# Side-chain recognition in a minibinder for a Devosia glutaredoxin

The target is a glutaredoxin family protein from Devosia sp.

Target sequence: MQTSSSPHIELYTTPTCPDCRQLKLWFEQMGVVYVEHDLTQPDVAERARARTGVRVAPITVIGSKVYYGTHDAQRLKLRQDWPALFGRGA

Starting binder: LRIRMYMIGIDEELKKIIIKAAKDYHKELKKKYKNVGFKHDRDQFVFYSSDEDIVLDVYKFHEMAVEIINEEGSLVFGNLHMKVEDDDQ

This is the structural model for those sequences.
């Protein structure tokens, strides 16, 4: 039986979003598992807005933390928070 | 130095609001920097400067534009993509 020590990462994206593509590539390069949610679906969009207050893709949610902005701005903040998010090494 | 913004999947009325804000921000940047250009074409706009310190100020504008979108927001999510381009010419 395999259990993950990685945090649960939820990524809200659209198909036409360059920042979304770059962020996904970065998570994959880091060996990180994430669940992708498609913001072109109305119920997903409504849930994302209600949950985060953000209306611009991409949105990264990890626990209670919400990251938004450009892919490089998000990556900077995620790197700063990385020890706390992934403290036992994933 | 060019800093290009792409308004992707953003409705036309919201684009107008963002462009108006960008033009106003350009006026503020001109008070701080000697040579700052601005150009808008359809779904893109660009800030021009020889002073690389402007990149931080344009990141601040990007944050302001995202907050405009968050408050004015359409039902359809968009992306405000930003690219820092070196001017190799």
């Amino acid at each position: 039986m395999q259990t993950s020590s990685s945090p649960h990462i939820e990524l809200y994206t659209t198909p036409t979003c360059p920042d979304c593509r770059q962020l996904k590539l970065w998570f994959e390069q880091m060996g990180v598992v994430y669940v992708e949610h498609d913001l072109t679906q109305p119920d997903v969009a409504e849930r994302a807005r209600a949950r985060t207050g953000v209306r611009v893709a991409p949105i990264t949610v990890i626990g209670s933390k919400v990251y938004y902005g450009t892919h490089d701005a998000q990556r900077l903040k995620l790197r700063q928070d990385w020890p706390a998010l992934f403290g036992r090494g994933a | 130095l060019r800093i290009r913004m792409y308004m992707i999947g953003i409705d036309e009325e919201l684009k107008k609001i963002i462009i108006k804000a960008a033009k106003d921000y350009h006026k503020e940047l001109k008070k701080k920097y000697k040579n700052v250009g601005f150009k808008h074409d359809r779904d893109q706009f660009v800030f021009y400067s020889s002073d690389e310190d402007i990149v931080l100020d344009v990141y601040k504008f990007h944050e302001m534009a995202v907050e405009i979108i968050n408050e004015e927001g359409s039902l359809v999510f968009g992306n405000l993509h930003m690219k820092v381009e070196d001017d190799d010419q």

All structures here are models, and the effects on binding are estimates that no experiment has tested.

## 1. V66G

With V66G, computed binding falls sharply relative to the starting binder, which remains the template, the best design so far. Val66, in the binder's second helix, rests against target Val56 and Tyr68. The glycine variant has no reliable docked position. Glycine both removes a nonpolar contact and tends to loosen helices, and either effect could be responsible.

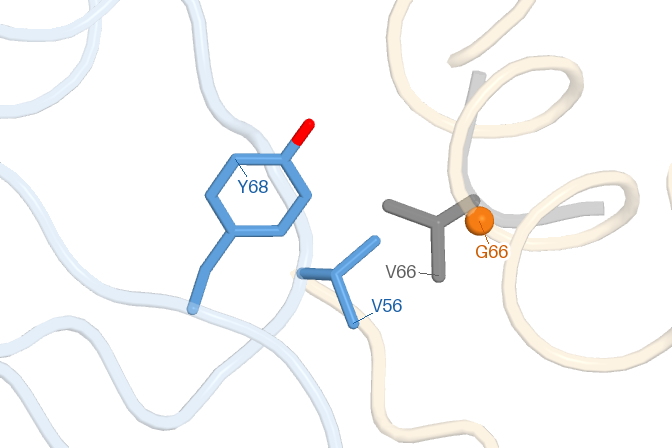
V66G beside target Val56 and Tyr68, with the old side chain in gray, the new in orange and target residues in blue. Only one of the repeated predictions is pictured each time, with dashes for its possible hydrogen bonds; the text goes by what most predictions agree on, which may be fewer bonds.

## 2. N70L, L75T, N79F

Together, N70L, L75T and N79F greatly reduce predicted binding. In the template, Asn70 hydrogen-bonds to the backbone of target Arg55, loop residue Leu75 lies against target Arg49, and Asn79 in the fourth strand bonds to target Asp19 and the Ala57 backbone. Leucine and phenylalanine cannot make an amide's side-chain bonds, a plausible cost, but the variant's placement is too uncertain to confirm it.

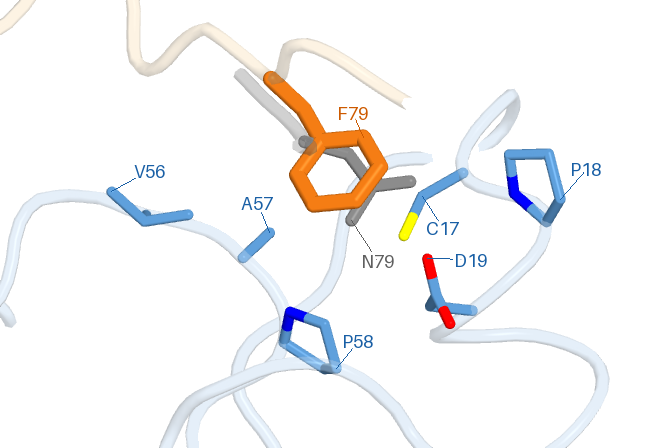
N79F near target Cys17, Asp19 and Ala57.

## 3. G9D, E72R, H81Y

Computed binding goes up with G9D, E72R and H81Y, and this variant becomes the template. Asp9 gives a binder loop a new hydrogen bond to target Thr16. Tyr81, in the fourth strand, lies against target Pro18 and Asp19 as histidine did, though the hydrogen bond to Asp19 disappears. Binder position 72 makes no lasting contact either way, while binder His62 now reaches target Gly69. The new bond may help, but no swap can be credited individually.

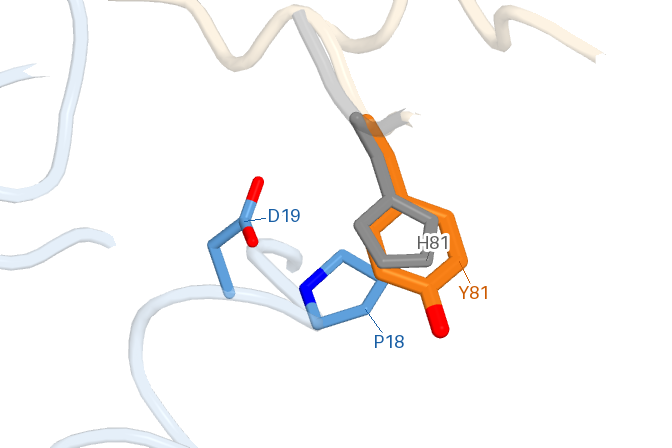
H81Y beside target Pro18 and Asp19.

## 4. Y59K, S74Y

The pair Y59K and S74Y lowers predicted binding steeply. Tyr59, in the second helix, contacts target Thr70 and hydrogen-bonds to target Asp72. Lysine holds neither, despite a charge that might suit aspartate. Tyr74 gains a backbone bond to target Arg49, but the helix gives up contacts with target Arg55, Tyr68 and Gly69, suggesting that it is less well seated.

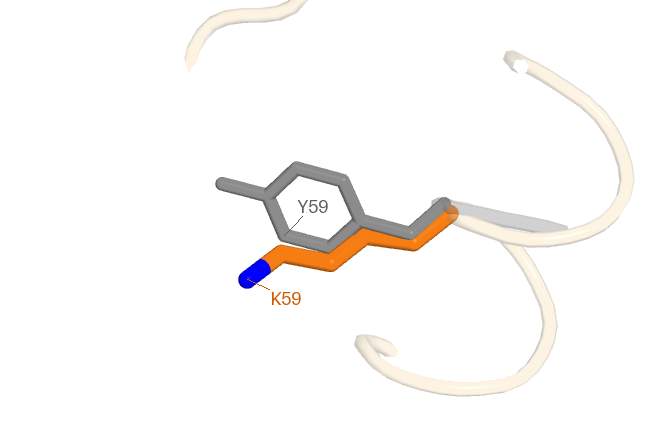
Y59K, with the old binder laid onto the new pose and no target residue near enough to draw.

## 5. N70D, S74A, M82R

Predicted binding is much reduced by N70D, S74A and M82R. The binder's Ser74 and Met82 only graze the target, whereas its Asn70 bonds to the backbone of target Arg55. Aspartate keeps asparagine's shape but cannot donate a side-chain hydrogen bond. That may matter, although no dependable complex emerges to separate the swaps.

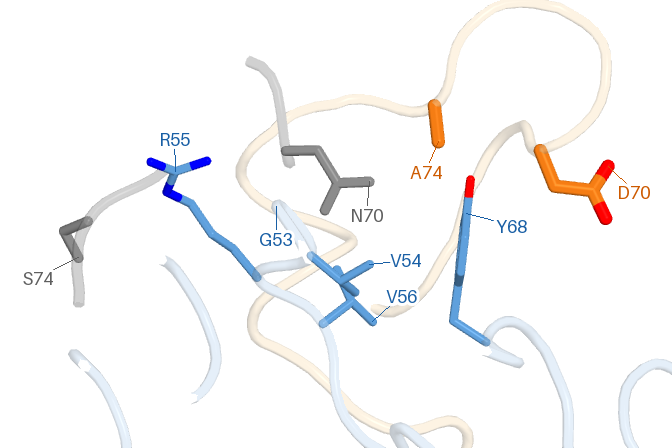
N70D and S74A near target Val54, Arg55 and Val56, with the variant laid onto the earlier pose.

## 6. V66T, F77L

V66T with F77L brings a large drop in computed binding. Thr66 retains valine's contacts, though it puts a hydroxyl into a largely nonpolar spot. Phe77 extends from a binder loop into a pocket formed by target Leu39, Ala45, Arg49, Val54, Arg55, Val56 and Ile59. Leucine keeps only Leu39, Ala45 and Arg55, so incomplete filling is a likely contributor.

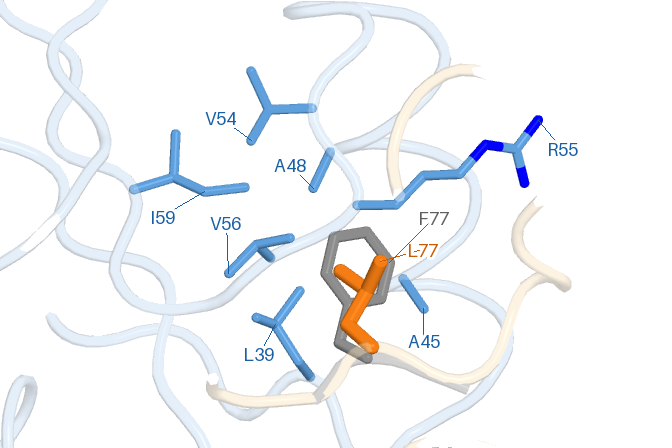
F77L among target Leu39, Ala45, Arg55, Val56 and Ile59.

## 7. L75P

L75P improves predicted binding and is carried into the template. Leu75, which at this stage leans on target Glu46, gives way to a proline that just brushes target Arg49. The contacts do not explain the gain. Proline restricts backbone motion and may help hold the loop bearing Phe77 in a useful shape.

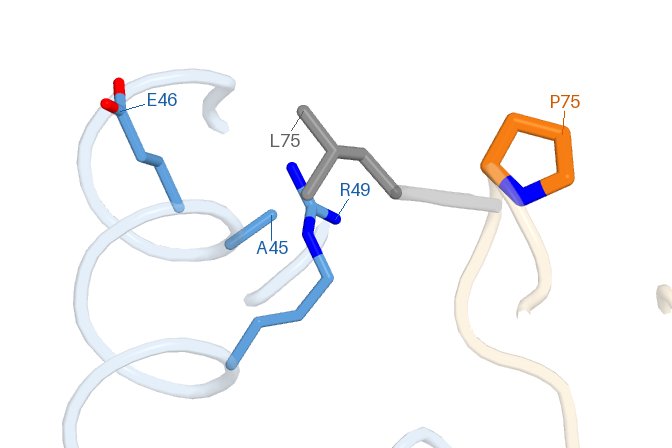
L75P near target Ala45, Glu46 and Arg49.

## 8. E67R

Computed binding goes down with E67R. From the second helix, Glu67 hydrogen-bonds to target Tyr68, whereas arginine finds no stable partner. Binder His62 also leaves target Gly69, although Asn70 adds a backbone bond to target Arg55. A carboxylate readily accepts a bond from a tyrosine hydroxyl, which may be why glutamate serves better.

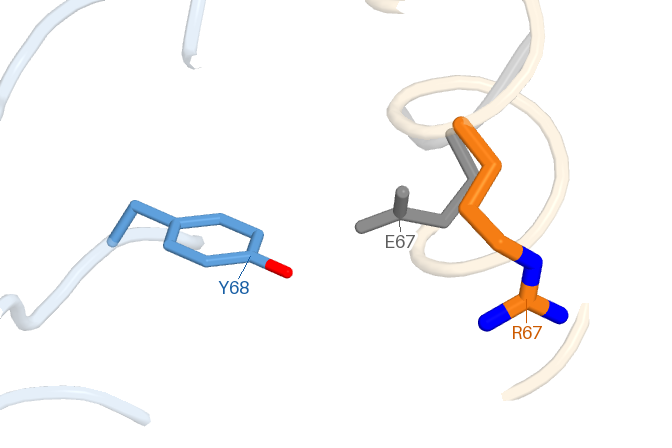
E67R beside target Tyr68.

## 9. I8K

The swap I8K cuts predicted binding severely. Ile8, in the first strand, covers target Thr16 and Pro18, while lysine keeps only Pro18. A branched hydrophobic side chain probably fits this surface better than a flexible one whose charged tip needs water or a partner.

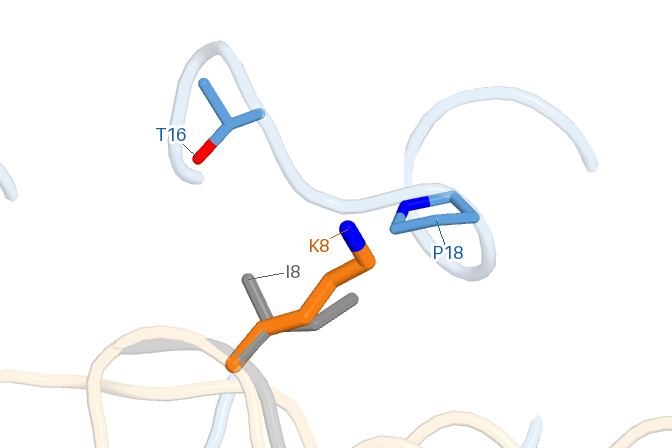
I8K against target Thr16 and Pro18.

## 10. S74E

After S74E, computed binding is far lower. Ser74 sits in the binder loop at the edge of target Arg49 and Arg55, yet glutamate engages neither. The binder shifts, and its Asn70 and Phe77 both lose target Val54. Nearby positive charges evidently do not guarantee a salt bridge, and the acid may instead disturb the loop.

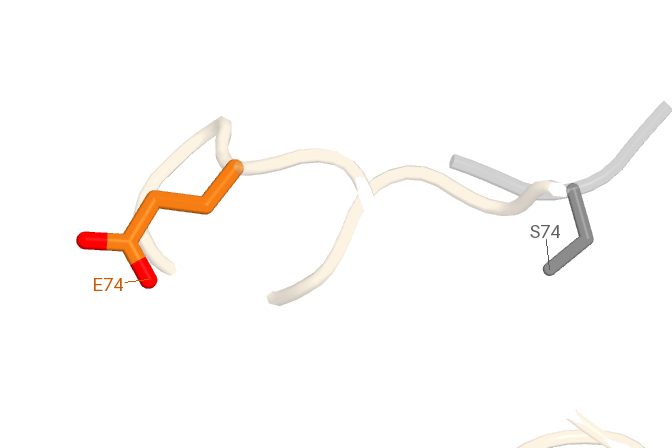
S74E, with the old binder laid onto the new pose and no target residue within drawing range.

## 11. H62Y, F77I, L80I

Combining H62Y, F77I and L80I leaves predicted binding greatly reduced. Tyr62 adds a hydrogen bond from the helix to the backbone of target Thr70, and Ile80 stays as peripheral as leucine. Ile77, however, misses target Arg49, Val54 and Ile59. Binder Tyr59 also loses its bond to target Asp72. As with leucine at 77, an underfilled pocket is a reasonable but unisolated explanation.

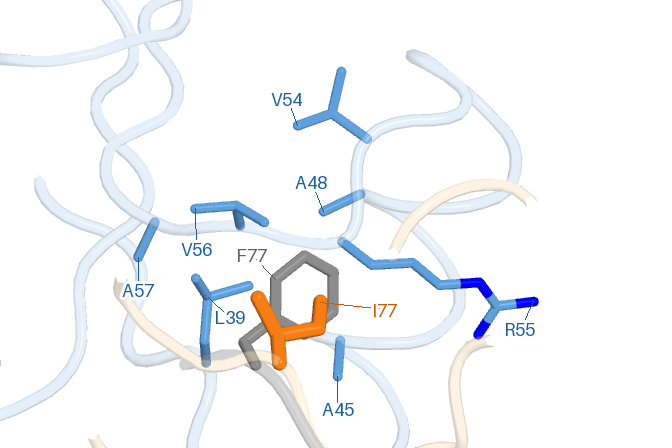
F77I among target Leu39, Ala45, Arg55 and Val56.

## 12. M7F, V66I, N79Q

Computed binding drops heavily with M7F, V66I and N79Q. Binder position 7 stays off the target, and Ile66 preserves valine's contacts. Gln79 still hydrogen-bonds to target Asp19 but no longer to the Ala57 backbone, suggesting that the longer amide bridges them poorly. Contacts from binder Ile8, Tyr59 and His62 are lost too, so the disturbance is widespread.

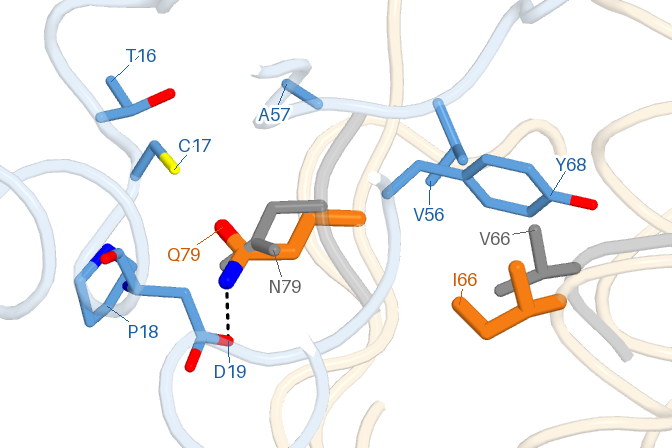
N79Q and V66I near target Cys17, Asp19, Val56, Ala57 and Tyr68.

## 13. S74G, F77Y, G78P

With S74G, F77Y and G78P, predicted binding is essentially unchanged, and the template stays. Tyr77 keeps all of phenylalanine's pocket contacts and adds hydrogen bonds to the backbone of target Arg49 and Val54. Pro78 retains the backbone bond to target Ala57 and touches Val56, while Gly74 remains marginal. The extra bonds may merely repay the cost of stripping water from the hydroxyl, or the swaps may offset one another.

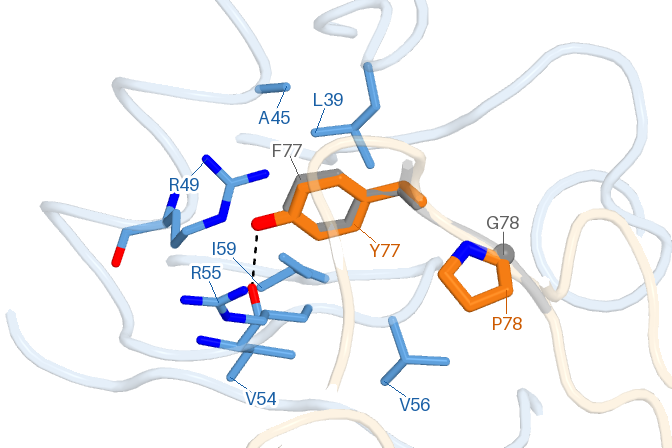
F77Y and G78P among target Leu39, Arg49, Val54, Val56 and Ile59.

## 14. I8V, N70T, G73D

I8V, N70T and G73D send computed binding far down. Val8 and Thr70 in the binder keep their predecessors' contacts. Asp73 loses glycine's light touch on target Arg55, and binder Glu67 stops bonding to target Tyr68, although the loop gains backbone bonds to Arg55. These modest changes do not account well for so large a loss.

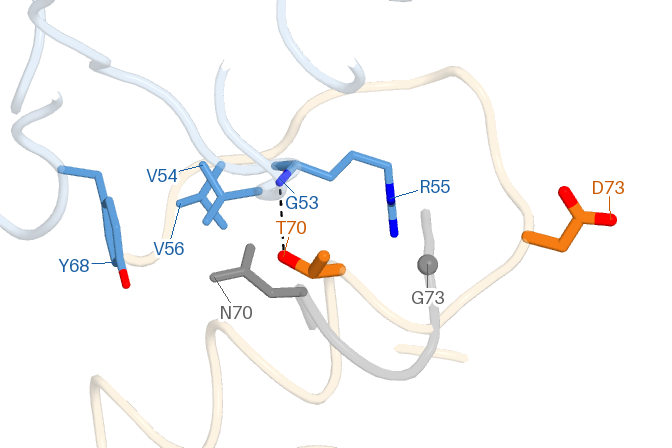
N70T and G73D near target Val54, Arg55, Val56 and Tyr68.

## 15. I69Y, F77D

Predicted binding suffers a major loss with I69Y and F77D. The template's Ile69 sits on target Arg55 and Val56, next to the pocket occupied by Phe77. Tyrosine may crowd the first site, and aspartate offers a small charged group to the mostly hydrophobic second. Both remain inferences, since the variant cannot be placed with confidence.

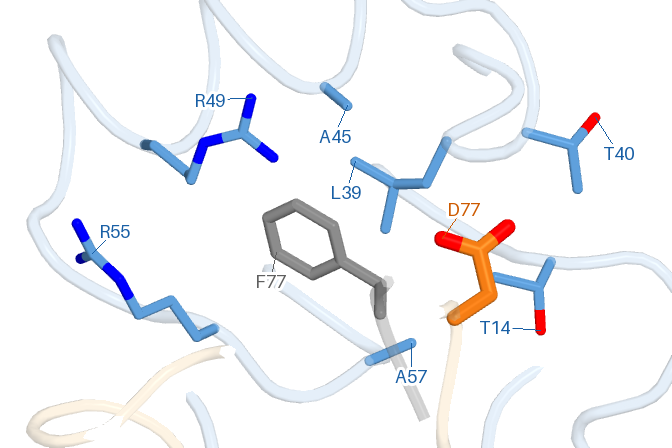
F77D near target Leu39, Ala45, Arg49 and Arg55, with the variant laid onto the earlier pose.

## 16. N70S

N70S reduces predicted binding. Serine still touches target Val54 and bonds to the Arg55 backbone, even adding a bond through its own main chain. Elsewhere, binder Glu67 loses target Tyr68 and binder Ile69 loses Arg55. The shorter side chain may satisfy its partner at the expense of neighboring helix contacts.

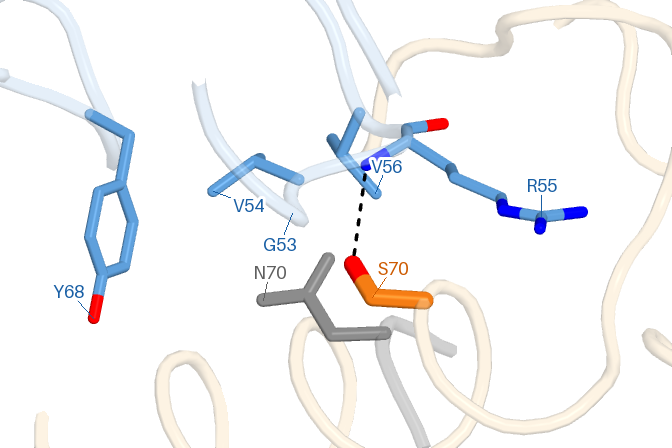
N70S beside target Val54, Arg55, Val56 and Tyr68.

## 17. N70L, G78I

Computed binding is far weaker with N70L and G78I, and no trustworthy binding arrangement is found. Leucine cannot reproduce the side-chain bond from binder Asn70 to the target Arg55 backbone. Isoleucine adds branched bulk where binder Gly78 pairs, backbone to backbone, with target Ala57. Either could be disruptive.

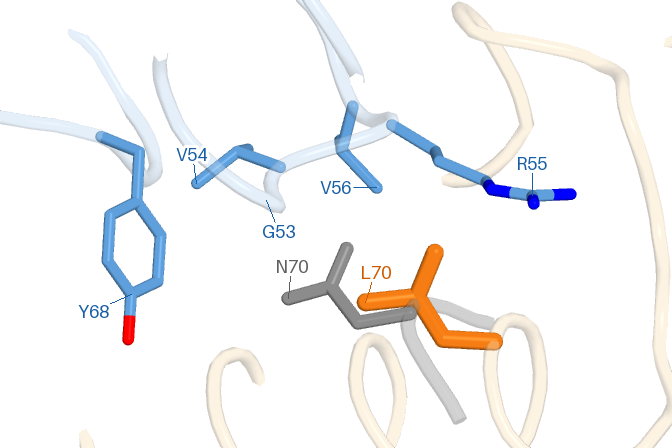
N70L near target Val54, Arg55 and Val56.

## 18. G78P, M82I

The swaps G78P and M82I raise computed binding, and both enter the template. Pro78 preserves the backbone bond to target Ala57. Ile82, in the fourth strand, settles against target Thr70, which methionine only skimmed, while binder Phe77 lets go of target Val54. A stiffer loop and closer packing could both help. Pro78 also appeared in the neutral variant 13, so its own contribution is unresolved.

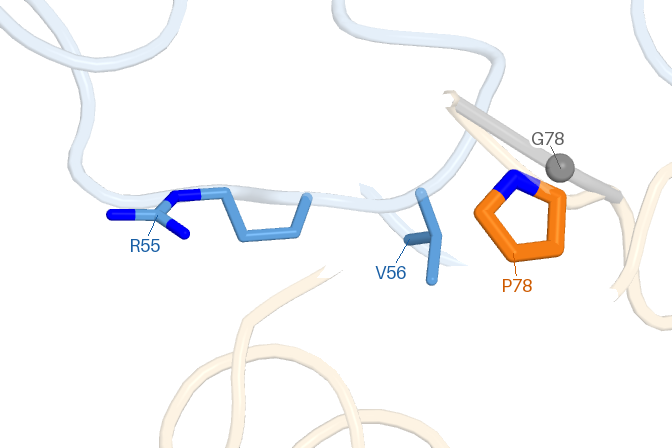
G78P beside target Arg55 and Val56.

## 19. Y59F, L80P

Y59F together with L80P reduces predicted binding substantially. Lacking the hydroxyl, Phe59 loses the hydrogen bond to target Asp72 and its packing on Asp72 and Thr70. Pro80 reaches target Val56, but binder Ile82 loses target Thr70 and binder His62 loses target Gly69. The missing hydroxyl and proline's distortion of the fourth strand are both plausible causes.

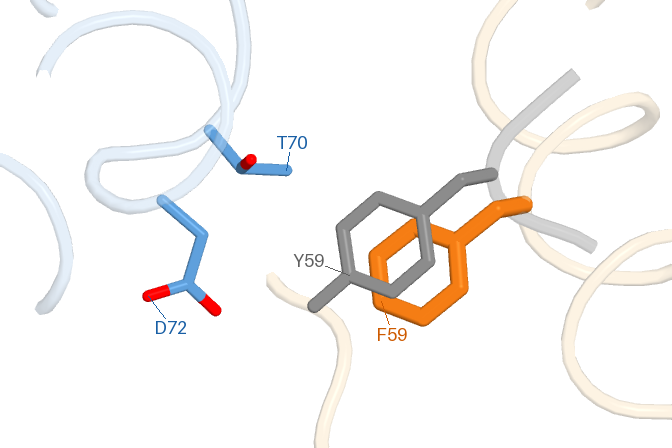
Y59F near target Thr70 and Asp72.

## The resulting design

The best design is variant 18, carrying G9D, E72R, L75P, G78P, H81Y and M82I. Its predicted binding is far better than the starting binder's, and its interface is modeled with confidence.

Final binder: LRIRMYMIDIDEELKKIIIKAAKDYHKELKKKYKNVGFKHDRDQFVFYSSDEDIVLDVYKFHEMAVEIINERGSPVFPNLYIKVEDDDQ

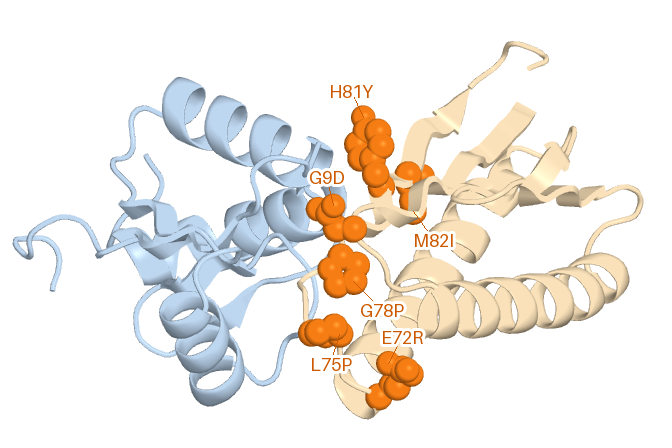
The final complex, with the target in pale blue, the binder in pale orange and side chains that differ from the start as orange spheres.

## What the target wants from a binder

The predictions favor an aromatic ring at binder position 77, filling the pocket around target Leu39, Ala45, Val56 and Ile59. Phenylalanine serves, and tyrosine appears tolerated. Branched nonpolar side chains suit binder position 8 against target Thr16 and Pro18, positions 66 and 69 against target Val56, and probably position 82 against target Thr70.

Around this packing, the models favor polar groups of the right reach: binder Tyr59 for target Asp72, Glu67 for target Tyr68, Asn70 for the target Arg55 backbone, and Asn79 for target Asp19 and the Ala57 backbone. Binder position 78 should keep its backbone bond to Ala57. Proline is favored at binder position 75, while Asp9, Pro78 and Tyr81 have support only in combination with other swaps.

Single swaps argue against glycine at binder position 66, lysine at 8, arginine at 67, serine at 70 and glutamate at 74. Combined swaps, less decisively, warn against a nonaromatic residue at 77 and against replacing Tyr59 or Asn79. Across these models, a new hydrogen bond is no assurance of better predicted binding, especially when established contacts are lost with it.